The target was a NUDIX domain-containing protein from the Terrabacteria group.

Target sequence: MKQLVKIQRDIPWLPKPGEGRIYITDEIPANGTCASAFGFVFQGDQVLLTRLRNRDWDIPGGVIDPGETPEQAAVREVWEETYAHVEIIEPIGIQELELFGPKPERYKWPYPLSVQVYYLCRLVELCPFEATDESFERGFFGPAEARRVPTMVNHDAMYEEGLRRVLKLRG

Starting nanobody (VHH), numbered sequentially along the chain: QVQLQESGGGLVQAGGSLRLSCAASGNIASVDAMGWYRQAPGKEREFVAGIFGDDTKYADSVKGRFTISRDNAKNTVYLQMNSLKPEDTAVYYCAAYDLPRLSDYWGQGTQVTVSS

Predicted structure:
């Protein structure tokens, strides 16, 4: 199943036409298309977020390293950014970025289509957090607070679906 | 880690010009795109101009008046602002874009004030 839930056509930093698309889906494209992977981690109804240095609160995740699967990348990045050990439960969705124009000079990501993958994760162990050069802080956000975080507003359908699944599993 | 340092802001009369600079430092090999945003008091931060490779993009409100350019040897992006209007008064933020996360790094901002 692949359900389109948001389209983003005016992406400010892209000088040539492109389109962002957010889907709720369990269909993950081939690794060659996936650039990055992220984990939605819940403790009760609280979602785990990271505050990267010089950035806003975000969903933990990042670049898929050479030789890594998207699942491995999500688990590793959640650890690096939040000091949480997690296991993948299932995909929630993807964000596609498609460039309609010629490949930009120095562009190093999958072209014309690159994908961010989002997983629902089970929290296995929460270790004491230590700030790094990249990750300043971690936090658990209840639904009211989470819905006001800009990244969660942009990813609201994925957040709500993840929350729905976690609460259903507990109930 | 990428750090962004803006300079060149200040006070200028309407019709005047300013040139903003943004120097990128740290682990800059991963910076694909750089740009400028601005935030006026009581308003949301808005896109002004961006450069990605050799391509540029401008907000409609600044087209023809502002020019973005990049010096790759210095890892510096410039915003030449001509024909300034009081409506251009804002804190101007340099941003670099992290494509895999689809999110921005932000500088600390530089104040531009255009008096009538």

All structures and binding outcomes here were computed, and none was checked by experiment.

The first variant changed binder Pro100 to Trp in CDR3 and ranked worse than the starting design, which remained the template. Proline had rested against target Val63 and Trp109, with backbone hydrogen bonds to Ser36 and Gln116. Tryptophan also reached target Phe38 and Gly62, but the bond to Gln116 was lost, as was binder Leu102's contact with that residue. The bulky ring may have unseated the loop.

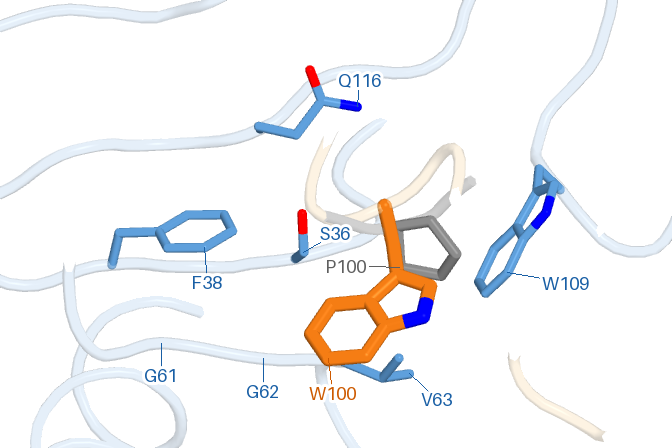
Pro100 to Trp, with the old side chain in gray, the new one in orange, and target residues including Ser36, Phe38, Val63, Trp109 and Gln116 in blue. Dashes in these pictures mark polar contacts in a single prediction; some don't hold up in repeat predictions, and the text doesn't count them.

Binder Leu99 to Phe, also in CDR3, was predicted to strengthen binding. Leucine had touched target Trp13, Leu97 and Tyr107; phenylalanine kept Leu97 and Tyr107 and exchanged Trp13 for Leu14 and Trp109. A larger, flat side chain probably filled this aromatic and aliphatic patch better. The variant became the template.

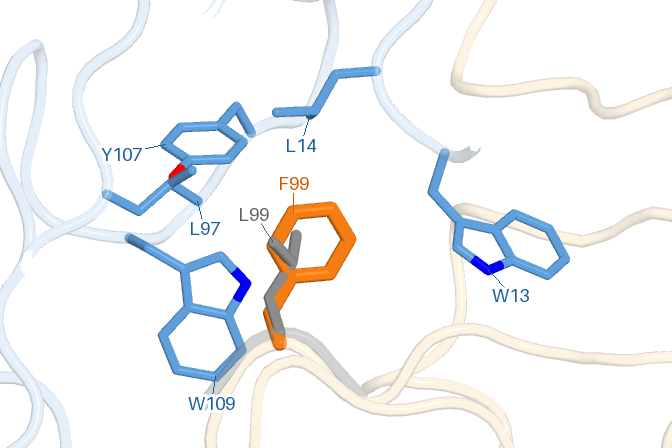
Leu99 to Phe among target Trp13, Leu14, Leu97, Tyr107 and Trp109.

Pairing Gly35 to Thr in CDR1 with Tyr105 to Asn in CDR3 made the nanobody far less likely to bind, by the model. Gly35 had only grazed target Trp13, while Tyr105 had lain against target Arg55. The variant could not be placed reliably on the target, so its contacts offered no explanation and neither replacement could be singled out. Both were dropped.

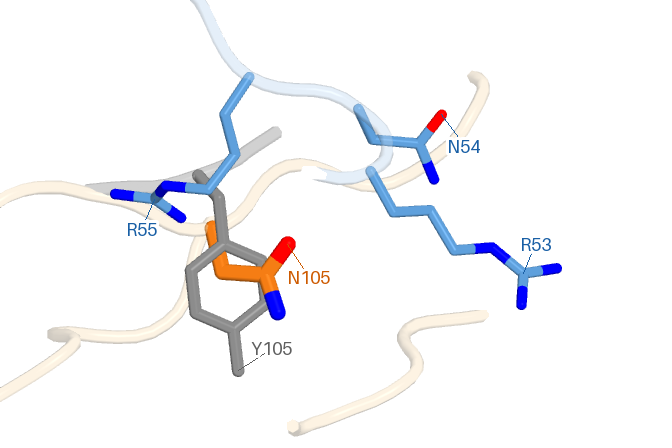
Tyr105 to Asn, shown with target Arg53, Asn54 and Arg55.

Asp104 to Leu in CDR3 gave a predicted gain and entered the template. Aspartate had touched and hydrogen-bonded to target Trp13, whereas leucine made a backbone hydrogen bond to target Arg55. Elsewhere, binder Lys57 gained a salt bridge to target Asp10, and binder Phe47 left target Pro12. Removing a charge beside the largely nonpolar Trp13 ring may have let the loop settle more favorably.

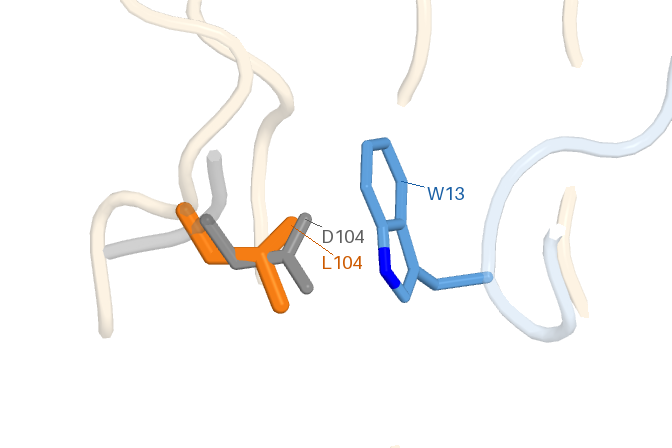
Asp104 to Leu beside target Trp13.

With Ser30 to Lys in CDR1 and Tyr105 to Phe in CDR3, predicted affinity was essentially unchanged, and the template was kept. Serine had skimmed target Lys108 and Trp109, and lysine found no lasting partner. Phenylalanine still lay against target Arg55 but lost tyrosine's hydrogen bond to it, while binder Asn72 gained one to target Arg106. The hydroxyl seemed dispensable, although opposing effects could have cancelled.

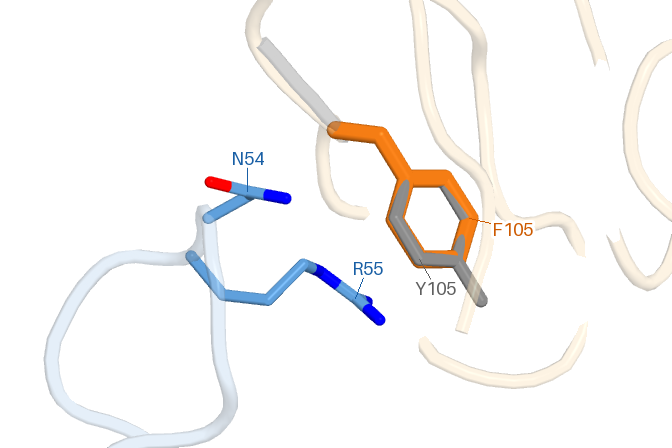
Tyr105 to Phe next to target Asn54 and Arg55.

A variant carrying Tyr97 to Gly and Arg101 to Lys, both in CDR3, ranked better. Glycine gave up tyrosine's packing against target Trp13 and Leu14, but binder Ala33 now met Trp13 and binder Phe47 returned to target Pro12. Lysine preserved arginine's salt bridges to target Asp58 and Glu81, added a backbone hydrogen bond to target Gln116, and no longer sat near the positive charge of target Arg55. Less repulsion and a closer fit around Trp13 could have outweighed the lost contacts, which included target Leu52 and Ile59. The replacements were never separated, and both entered the template.

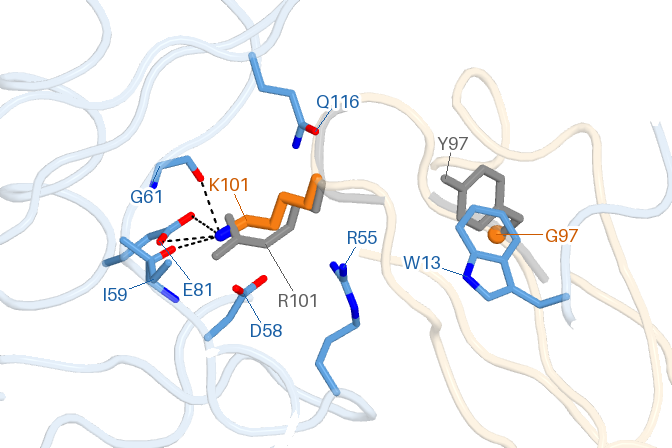
Arg101 to Lys and Tyr97 to Gly, with target Trp13, Arg55, Asp58, Glu81 and Gln116.

Phe52 to Leu together with Lys57 to Asn, both in CDR2, produced a large predicted loss. Phenylalanine had spanned target Leu14, Pro15, Lys16, Leu99, Pro104 and Tyr107; leucine reached only the prolines. Lysine had formed a salt bridge to target Asp10 and hydrogen bonds to the backbone of Ile11 and Leu14. Asparagine instead bonded to the target backbone at Pro12 and touched Lys16. Either shortened side chain could have contributed, and neither was kept.

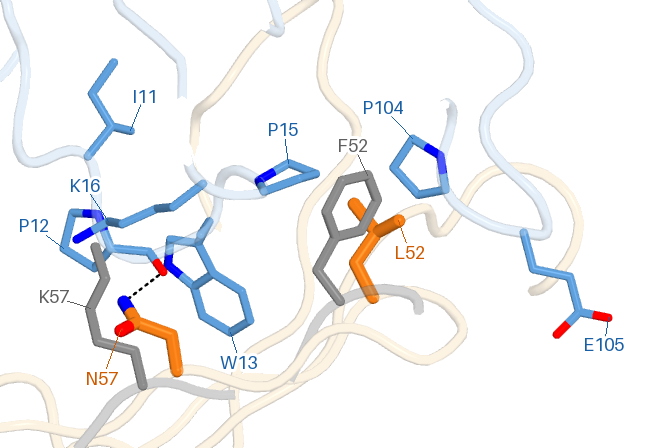
Phe52 to Leu and Lys57 to Asn near target Ile11, Pro12, Pro15, Lys16 and Pro104.

Combining Ala29 to Arg in CDR1 with Asp98 to Glu in CDR3 ranked far worse than the template and was set aside. Position 29 hardly reached target Lys108 with either side chain. Glutamate kept the salt bridge to target Arg55 but lost aspartate's packing against it, and binder Lys101 lost its links to target Asp58 and Gln116. This suggested a disturbance spreading along CDR3.

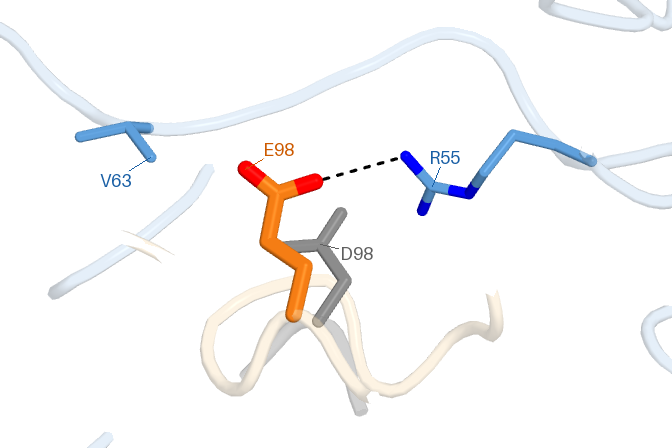
Asp98 to Glu with target Arg55 and Val63.

Binder Lys57 to Asn alone was predicted to weaken binding and was not retained. The salt bridge to target Asp10 and the bonds to the Ile11 and Leu14 backbone disappeared, leaving asparagine against target Lys16. Lysine's reach and charge apparently suited this stretch of the target. The loss was smaller than when Phe52 to Leu accompanied it, implying that the leucine had carried its own cost.

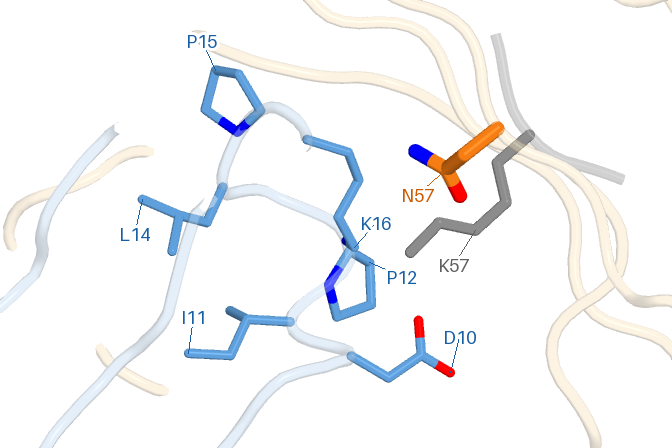
Lys57 to Asn alongside target Asp10, Ile11, Leu14 and Lys16.

Val31 to Ile in CDR1 ranked about level with the template, which stayed in place. Neither side chain held a consistent contact with the target, which probably explained the tolerance. Binder Lys57 lost its hydrogen bond to the backbone of target Leu14 without an evident penalty.

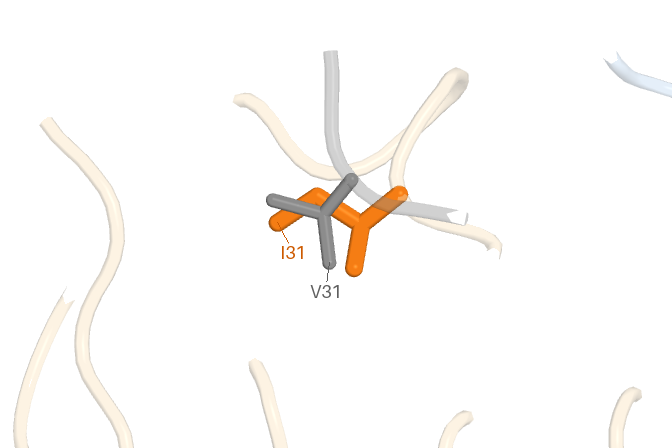
Val31 to Ile, with no target residue near enough to be drawn.

When binder Asp98 to Glu was made alone, predicted affinity decreased. Both acids packed against target Arg55 and formed a salt bridge with it, so the local contacts did not explain the result. The nanobody shifted, however: its Phe47 left target Trp13, and its Phe52 left target Leu14 and Lys16. Accommodating the extra methylene may have cost packing elsewhere. The template kept aspartate.

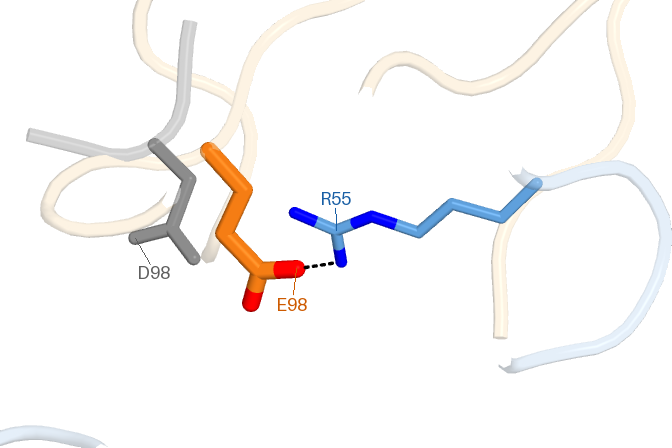
Asp98 to Glu beside target Arg55.

A variant joining binder Phe52 to Leu with Asp98 to Glu was much less likely to bind, by the model, and was discarded. Leucine held target Pro15, Lys16 and Pro104 but lost Leu14, Leu99 and Tyr107. Glutamate retained only the salt bridge to target Arg55, and binder Lys101 lost its bridge to target Asp58. The drop exceeded that of Asp98 to Glu alone, again pointing to the value of the ring at position 52.

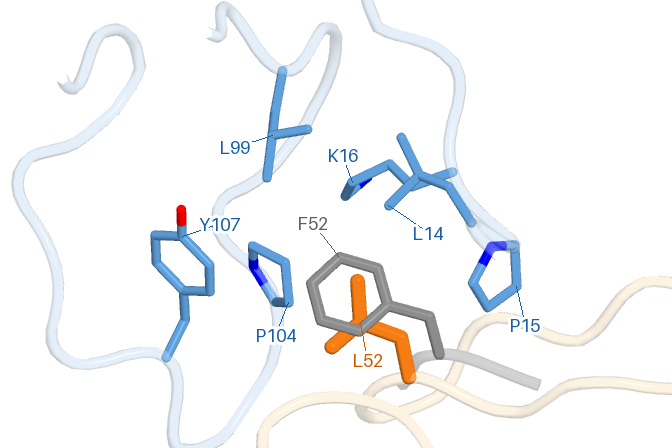
Phe52 to Leu among target Leu14, Pro15, Lys16, Leu99, Pro104 and Tyr107.

Binder Val31 to Ile plus Asp98 to Glu gave a predicted loss, leaving the template unchanged. Isoleucine still had no stable partner, and glutamate bridged to target Arg55 without packing against it. Binder Phe47 and Phe52 lost the same contacts as with glutamate alone. Given the two single variants, Asp98 to Glu was the likely cause.

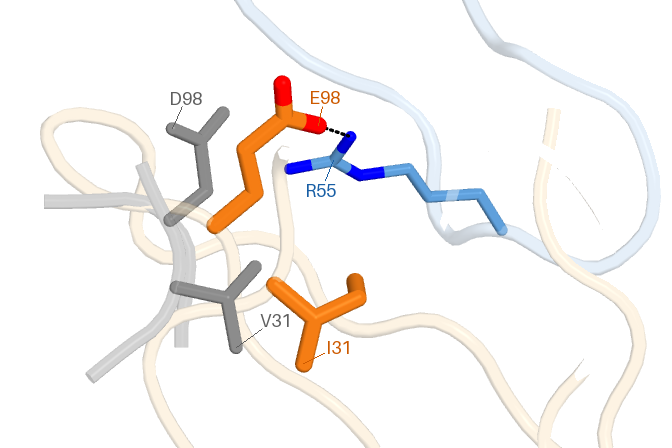
Asp98 to Glu and Val31 to Ile, shown with target Arg55.

Phe52 to Ile in CDR2 sharply decreased predicted affinity and was not carried forward. Of the broad target surface that phenylalanine had covered, isoleucine touched only Pro15. Binder Lys57 also lost its salt bridge to target Asp10. Hydrophobicity alone seemed insufficient here, since neither isoleucine nor leucine matched the span of the ring.

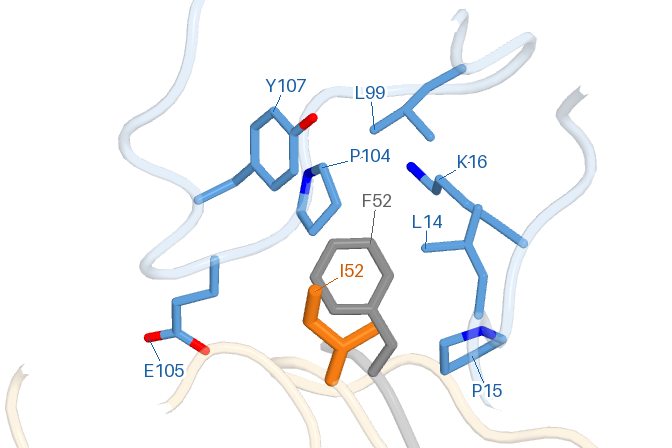
Phe52 to Ile with target Leu14, Pro15, Lys16, Leu99, Pro104 and Tyr107.

Leu104 to Gln in CDR3 ranked far worse and was dropped. In the template, leucine by then lay against target Trp13 as well as bonding through its backbone to target Arg55. Glutamine only brushed these residues and neighboring Asn54 and Asp56, and binder Phe47 also lost Trp13. Together with the earlier aspartate, this suggested a preference for a nonpolar side chain at position 104.

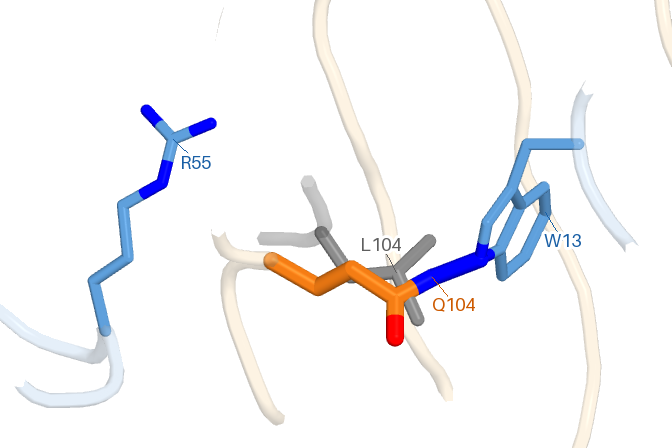
Leu104 to Gln near target Trp13 and Arg55.

The best design overall carried Tyr97 to Gly, Leu99 to Phe, Arg101 to Lys and Asp104 to Leu, all in CDR3. It ranked far better than the starting nanobody, and its interface was predicted with confidence.

Final sequence: QVQLQESGGGLVQAGGSLRLSCAASGNIASVDAMGWYRQAPGKEREFVAGIFGDDTKYADSVKGRFTISRDNAKNTVYLQMNSLKPEDTAVYYCAAGDFPKLSLYWGQGTQVTVSS

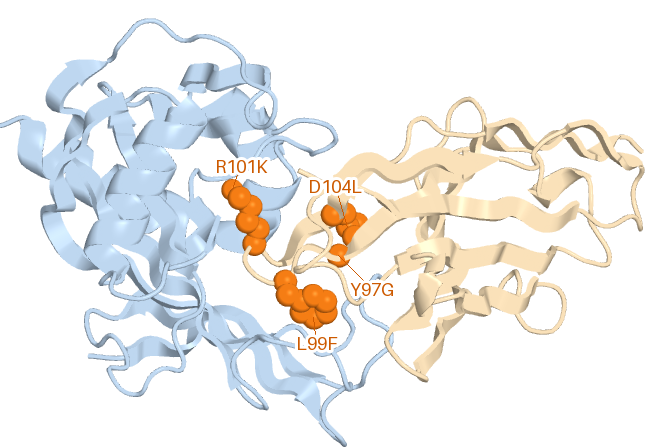
The whole final complex, with the target in pale blue, the binder in pale orange, and side chains that differ from the start as orange spheres.

The predictions favored an interface carried by CDR3 and CDR2. In CDR3, they preferred aromatic Phe99 against target Leu14, Leu97, Tyr107 and Trp109, compact Pro100 beside it, and nonpolar Leu104 at target Trp13. Target Arg55 was best served by the short acid Asp98, with a ring at binder position 105 alongside. Lys101 supplied a positive charge for target Asp58 and Glu81, and was favored jointly with the small Gly97. In CDR2, the model preferred Phe52 spanning the target segments around Pro15 and Pro104, and the long, positive Lys57 reaching target Asp10. Within the binder, the predictions argued against tryptophan at 100, a longer acid at 98, branched aliphatic side chains at 52, a short neutral one at 57, and an acid or amide at 104.